# Swapping side chains on a nanobody against a heptose phosphatase

The target is D,D-heptose 1,7-bisphosphate phosphatase from Katanobacteria.

Target sequence: MGKKKVLFLDRDGTLIREPENGVIDKLSDFRLLPDVIESLGKLKFAGYTFVIVSNQPGLGKGRINPEGFYEVHKEMLKLFAMDKIFFDEVLFCPHNEEENCECRKPKTGLLTEYLRNNDIDMERSFVIGDRHTDIELAKNLGVKSVRVSAENDSDAYFTSNSWKEIVRYILDYQF

Starting nanobody, numbered sequentially along the chain: EVQLVESGGGLVQAGGSLRLSCVASGINIRRNIMAWYRQPPGNERDWVATIFRGHTSYADSVKGRFTVSRDNAKNTLYLQMNSLEPEDTATYYCWDYNNAIWGQGTLVTVSS

In silico complex, binder last:
């Protein structure tokens, strides 16, 4: 039986440029990272499924324009869809760390239902993110991690700020 | 058809209480990030409160006085407003972040 190979992806600093103010709610602030569409295209062809998992405390603090947030979200999904890249889920946690919720990364609560409803190949699945909390999320899920960074993270299985290098690493990890 | 419909607004004296309801139809709000906003006369909409999976956040101006909650069986979002002040006078709207939809609004007027 074929289990799903899943990439659990951060959004900010991983798929799109990191916002200076912690939120992106205007199209003028929205930019995809270099090579991300081509890279996810190759990973899709290799049989990977994608899930976005992102902490968005701006939603819970009222610092975000609600319509603008949705406009950016729609535009991002549209750009990926033009190259037939789709996400099984797009999951946001709106909570601050102080709220001690179960869904804010590195906790796994956003993914509880997805993991229950899908048979995941943990050995071939990854968390990819630009923060150490993404590495900890991977540990808590029992999957490997890729850190999107120019500086090595010894806790990550692979570190690179290049999506082309990340794709090569993931595709070569067949053993 | 997707709708959010607010109710429960009205005229109340300062120090009083009101409970607002936002009934959702055509969608299930259980897993959604839901929020209350308010628009004071002549002003822009201001954030009031957010709820997701039982965790809540509040604007400083309402913290301790307002409580957001959700009844999943009734597919309904609530805002309990206590110790109302004239500055709370506004049209109150519910918002579903996942579906990007506003309700029609319900007017709350707090008299001194």
């Amino acid at each position: 039986m074929g289990k799903k190979k899943v990439l659990f992806l951060d959004r900010d600093g991983t798929l799109i440029r990191e916002p200076e103010n912690g939120v992106i709610d205007k199209l003028s602030d929205f930019r995809l990272l270099p090579d991300v569409i081509e890279s996810l295209g190759k990973l899709k062809f290799a049989g990977y499924t994608f899930v976005i998992v992102s902490n968005q405390p701006g939603l819970g603090k009222g610092r975000i324009n609600p319509e603008g947030f949705y406009e950016v979200h729609k535009e991002m999904l549209k750009l990926f869809a033009m190259d037939k890249i789709f996400f099984d889920e797009v999951l946001f946690c709106p909570h601050n760390e102080e709220e001690n919720c179960e869904c804010r990364k590195p906790k796994t609560g956003l993914l509880t239902e997805y993991l229950r409803n899908n048979d995941i190949d943990m050995e071939r699945s990854f968390v990819i993110g630009d923060r150490h909390t993404d590495i900890e999320l991977a540990k808590n899920l029992g999957v490997k991690s890729v850190r999107v960074s120019a500086e090595n993270d010894s806790d990550a299985y692979f570190t690179s700020n290049s999506w082309k290098e990340i794709v090569r690493y993931i595709l070569d990890y067949q053993f | 058809e997707v709708q959010l419909v607010e109710s429960g607004g009205g005229l109340v004296q300062a120090g009083g209480s009101l409970r607002l309801s936002c009934v959702a139809s055509g969608i299930n709000i259980r897993r959604n990030i839901m929020a209350w906003y308010r628009q004071p006369p002549g002003n822009e909409r201001d954030w009031v409160a957010t709820i997701f999976r039982g965790h809540t956040s509040y604007a400083d101006s309402v913290k301790g006085r307002f409580t957001v909650s959700r009844d999943n069986a009734k597919n309904t979002l609530y805002l309990q407003m206590n110790s109302l002040e004239p500055e709370d006078t506004a049209t109150y709207y519910c918002w579903d972040y996942n579906n990007a939809i506003w309700g029609q609004g319900t007017l709350v007027t707090v008299s001194s």

Every structure here is a prediction, and every verdict on binding is computed from those structures rather than measured.

## Round 1: H55D

What does aspartate do at nanobody position 55, in CDR2? The modelled interaction gets weaker. The histidine lies against the target's H95 and C101, while aspartate hydrogen-bonds to H95 but lets go of C101. A short, charged side chain seems a poor cover for this loop, especially near the target's acidic E99.

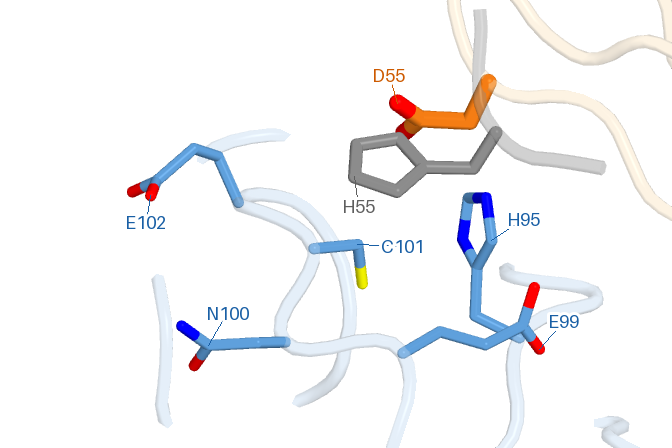
H55D beside target H95, E99 and C101, with the old side chain in gray, the new one in orange and the target's residues in blue. Here and below, any dashes link polar atoms that lie close in one sampled model; the text counts only contacts that most of the models share.

## Round 2: F52W

How does tryptophan fare in place of F52 in CDR2? Predicted binding becomes much weaker. The phenylalanine nestles among the target's P94, H95, C103 and L110, a largely nonpolar site. With tryptophan, the nanobody cannot be placed reliably, possibly because the double ring is too big.

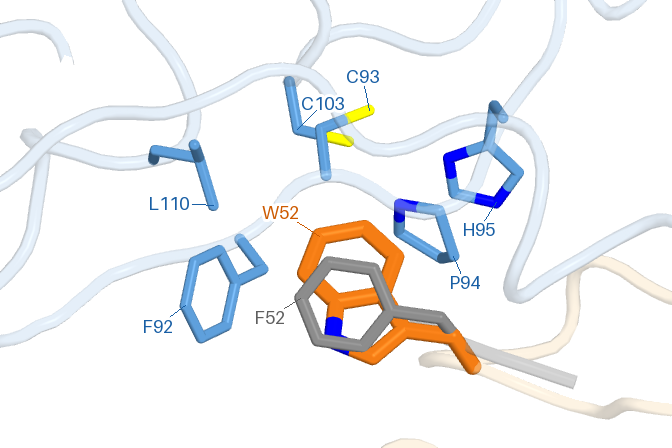
F52W with target P94, H95, C103 and L110.

## Round 3: F52Y

And tyrosine at the same position? This too leaves the modelled interaction far weaker, with no trustworthy pose to inspect. Tyrosine adds only a hydroxyl, so the site may have neither room nor a polar partner for it.

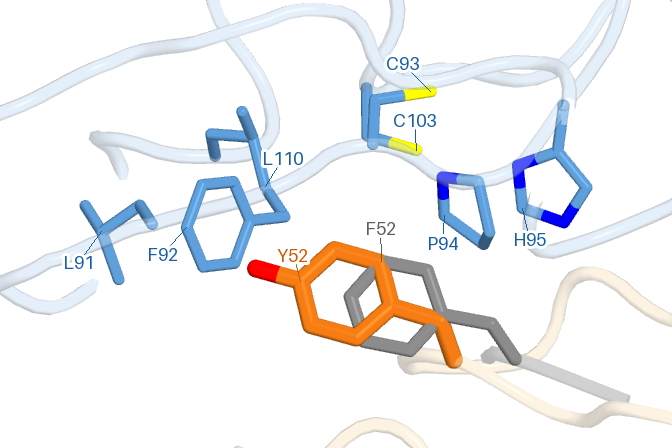
F52Y with target F92, P94, H95, C103 and L110.

## Round 4: R53H

What happens when the neighbouring R53 becomes histidine? The computed interaction weakens. Arginine hydrogen-bonds to the backbone of target G109 and leans on L110. Histidine holds no lasting contact, although the nanobody's T50 now meets target P94. This swap alone cannot tell us whether the cost lies in losing arginine or in adding histidine.

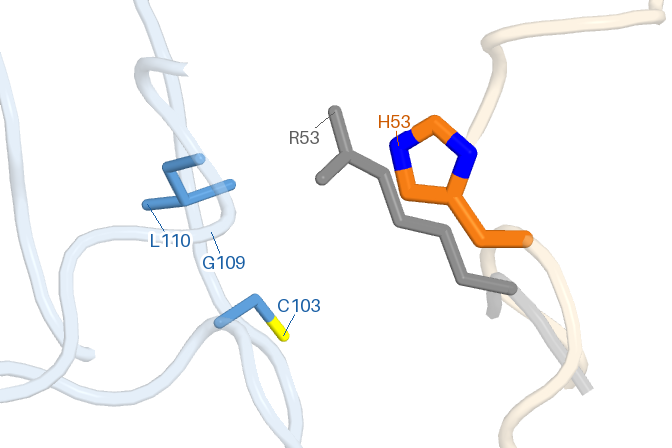
R53H near target C103, G109 and L110.

## Round 5: T50K

What about lysine for T50, also in CDR2? The result is a much weaker modelled interaction. The small threonine sits against target G60 and hydrogen-bonds to the backbone of L59. The lysine variant has no dependable pose, perhaps because a long, charged chain cannot fit so close to the target's backbone.

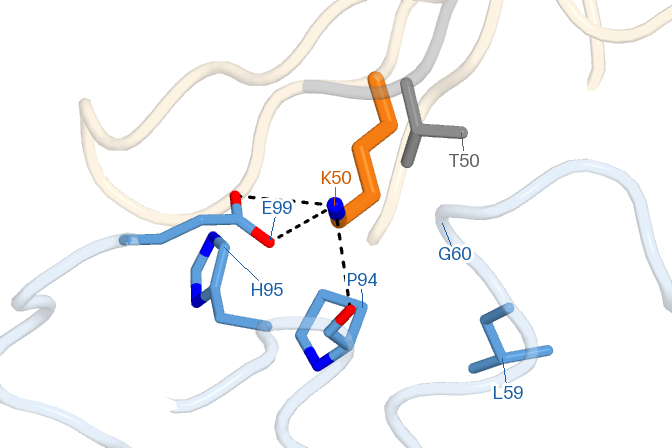
T50K with target L59, G60, P94, H95 and E99.

## Round 6: N98S

Does serine at CDR3 position 98 make a difference? Predicted binding stays about level. Asparagine and serine both merely graze target Y70, so there is probably little to gain or lose. The starting design remains the parent sequence.

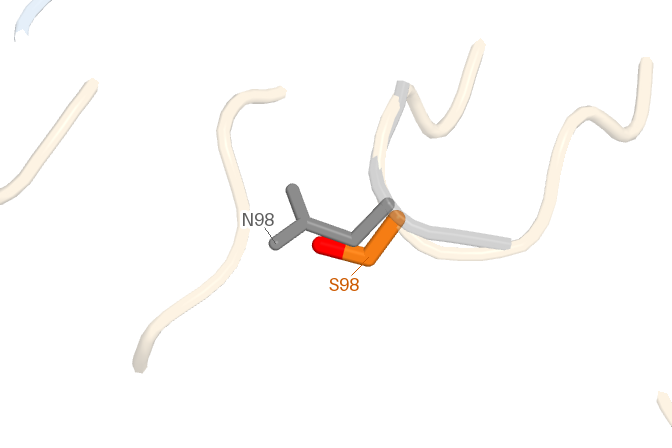
N98S, with no target residue close enough to be drawn.

## Round 7: R31F

How does phenylalanine compare with R31 in CDR1? It makes the modelled interaction weaker. Arginine lies along target E113 and forms a salt bridge with it, whereas the ring only brushes that glutamate. The lost charge pairing is the likely cause.

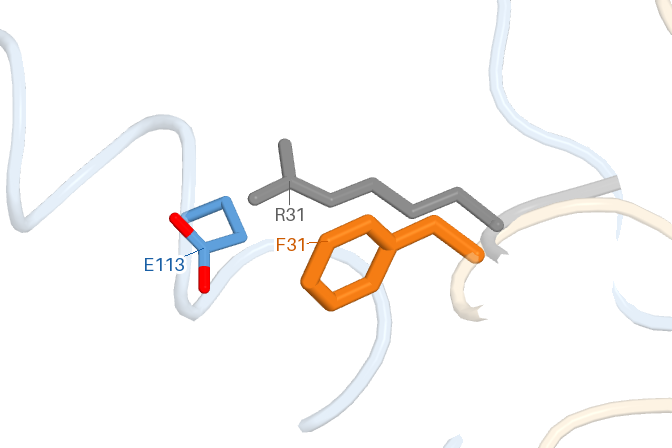
R31F next to target E113.

## Round 8: H55I

What does isoleucine bring to position 55? The modelled interaction gets stronger, and H55I joins the parent sequence. Isoleucine keeps the histidine's contacts with target H95 and C101 and extends them to E99, while the nanobody's R53 picks up target C103. Taken with the aspartate result, this suggests that nonpolar coverage of the loop is worth more than a hydrogen bond to it.

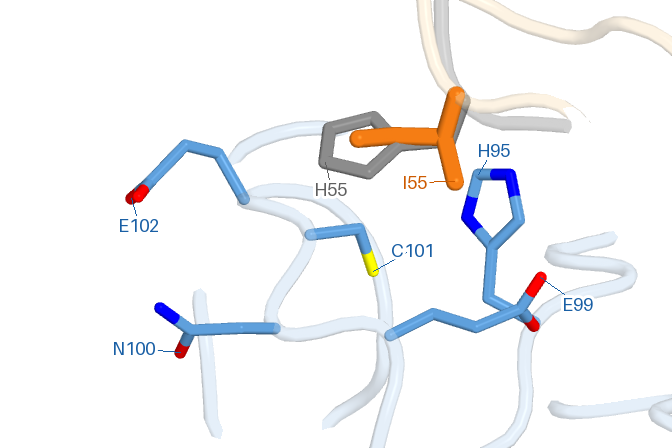
H55I with target H95, E99 and C101.

## Round 9: Y97F

What if Y97, in CDR3, loses its hydroxyl? The computed interaction hardly changes, so the parent sequence keeps tyrosine. In that design, Y97 rests on target L59 and P66 and hydrogen-bonds to the L59 backbone. Phenylalanine drops the bond but retains both partners and adds G60. Elsewhere, the nanobody's T50 leaves G60, and its S57 loses a hydrogen bond to target K61. The ring appears to matter more than the hydroxyl.

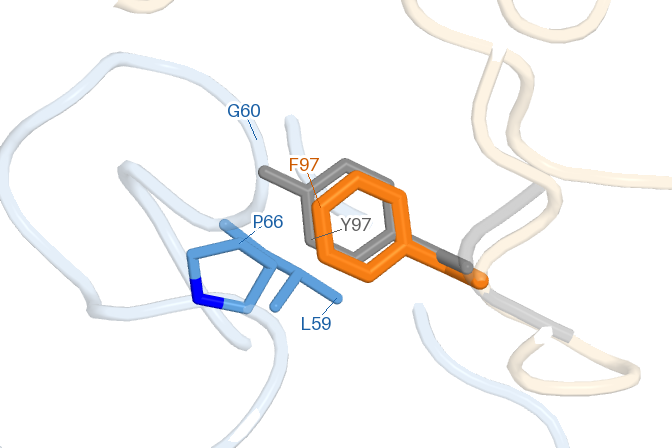
Y97F against target L59, G60 and P66.

## Round 10: Y97S

How does serine do at position 97? Predicted binding turns far weaker. The pose shifts, and serine, away from L59 and P66, only skims target F92. The nanobody's S57 also loses its hydrogen bonds to target K61 and E99. The ring probably helps seat the whole nanobody, a job that a small polar group cannot do.

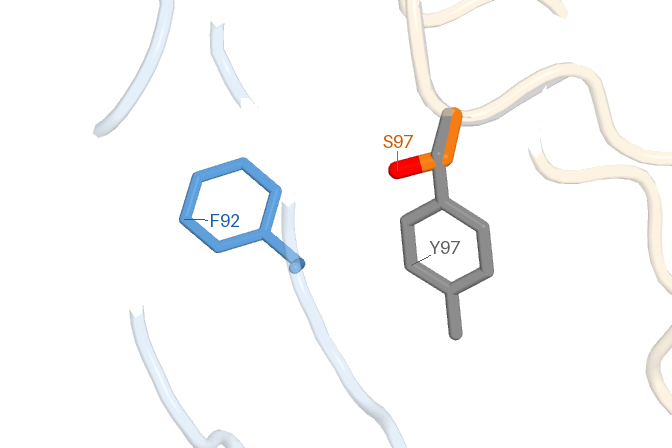
Y97S near target F92, with the old binder laid onto the new pose.

## Round 11: Y97W

And tryptophan at 97? Here the modelled interaction strengthens, and Y97W is carried forward. Tryptophan preserves the contacts with target L59 and P66, including the backbone hydrogen bond, and also reaches I64 and F69. Its broader ring plausibly fills this hydrophobic patch more completely. Meanwhile the nanobody's R45 gains a salt bridge to target E67, and its R53 slips off target L110.

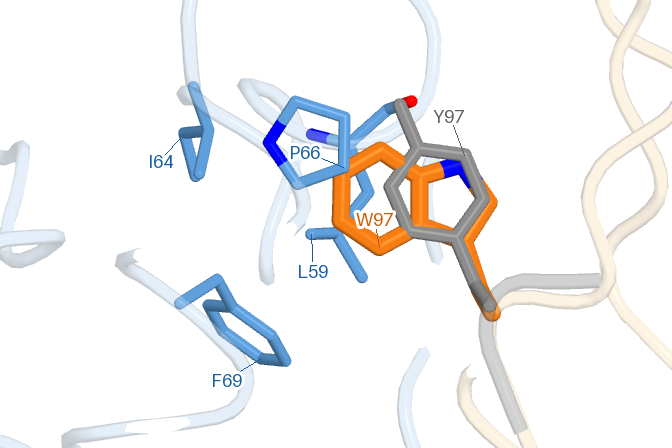
Y97W among target L59, I64, P66 and F69.

## Round 12: S57H

What follows from putting histidine at S57 in CDR2? The parent sequence has the stronger predicted interaction, so serine stays. Serine touches target K61 and hydrogen-bonds to it. Histidine still touches K61 but bonds to E99 instead, and the nanobody's framework W47 loses contact with target G60. The larger side chain may disturb the close fit along this stretch.

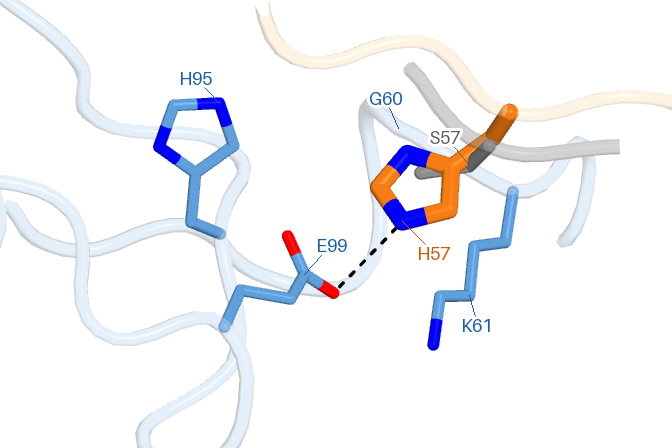
S57H with target G60, K61, H95 and E99.

## Round 13: A100G

What is the effect of glycine at CDR3 position 100? Modelled binding grows stronger, and A100G enters the parent sequence. Alanine presses on target Y70, which glycine scarcely reaches. In exchange, the nanobody's W95 now contacts Y70 and its N99 makes a backbone hydrogen bond to it. The nanobody's R30 also gains a salt bridge to target E113, while R45 loses its bridge to E67. Removing the methyl group may give CDR3 the room or flexibility to settle around Y70.

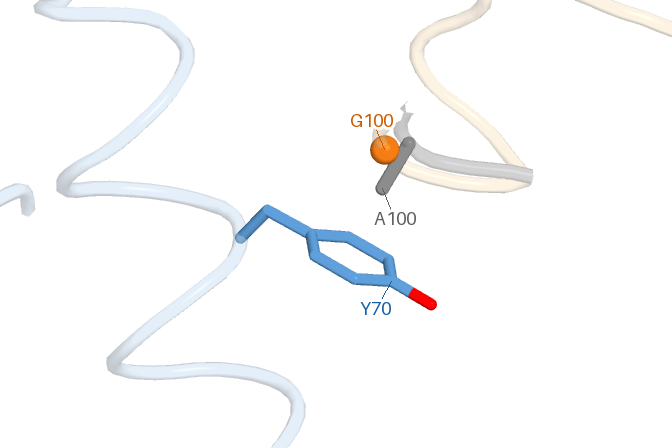
A100G beside target Y70.

## Round 14: R53S

How does serine compare with arginine at position 53? The modelled interaction is about as strong as before, and the parent sequence keeps R53. Arginine here touches target C103 and L110 and hydrogen-bonds to the G109 backbone, while serine has no stable partner. Histidine also gave up arginine's contacts and fared worse, albeit in an earlier parent sequence. The contacts alone do not explain the difference.

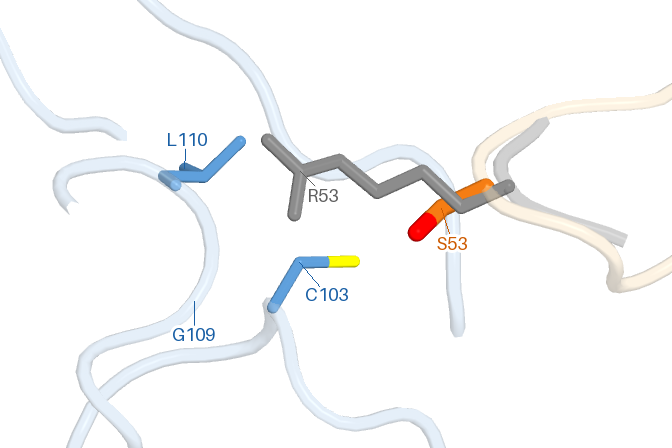
R53S near target C103, G109 and L110.

## Round 15: F52E

What does glutamate do at position 52? It leaves the predicted interaction much weaker. Phenylalanine contacts target P94, H95, C103 and L110, with a backbone hydrogen bond to H95, but glutamate only grazes F92 and L110. The nanobody's R53 also loses target C103 and G109, and its I55 loses E99. A charge probably suits this nonpolar site badly, and the damage spreads along CDR2.

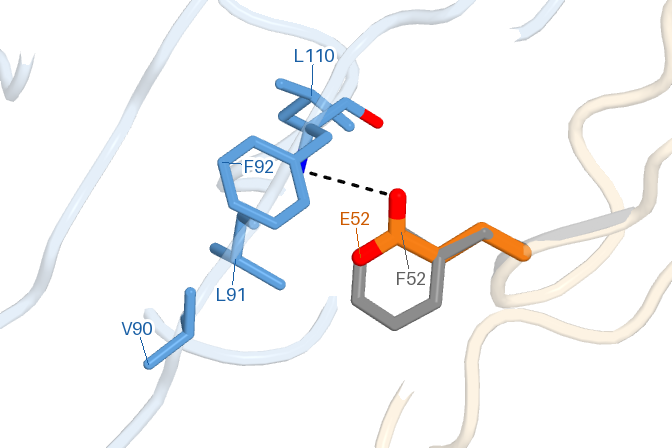
F52E near target F92 and L110, with the old binder laid onto the new pose.

## The resulting nanobody

The best design is H55I/Y97W/A100G. Its modelled interaction is far stronger than the starting design's, and its interface is predicted with confidence.

Final sequence: EVQLVESGGGLVQAGGSLRLSCVASGINIRRNIMAWYRQPPGNERDWVATIFRGITSYADSVKGRFTVSRDNAKNTLYLQMNSLEPEDTATYYCWDWNNGIWGQGTLVTVSS

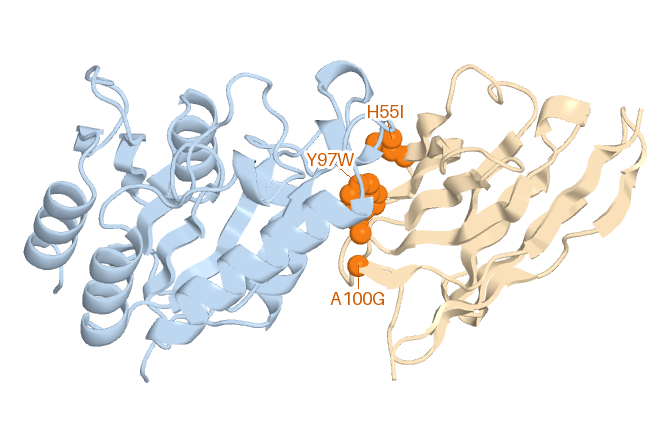
The whole final complex, with the target in pale blue, the nanobody in pale orange and the side chains changed by H55I/Y97W/A100G as orange spheres.

## What this target wants

The predictions favor aromatic rings at two nanobody positions. At 52, facing target P94, H95, C103 and L110, they favor phenylalanine over every alternative tried. At 97, facing target L59, I64, P66 and F69, tyrosine and phenylalanine both serve and tryptophan does best. Framework W47, Y37 and W102, along with W95 in CDR3, cover target G60–G62 and the helix from P66 to Y70, and I33 in CDR1 meets F92 and P94, though none of these was varied.

Around those anchors, the models prefer a branched hydrophobic side chain at 55, small residues at 50 and 57, glycine at 100, and arginine at 31 to pair with target E113. Positions 53 and 98 accept serine with little predicted change.

The swaps to avoid, by these predictions, are a larger ring or a charge at 52, lysine at 50, aspartate at 55, histidine at 53 or 57, and any change that removes the charge at 31 or the ring at 97.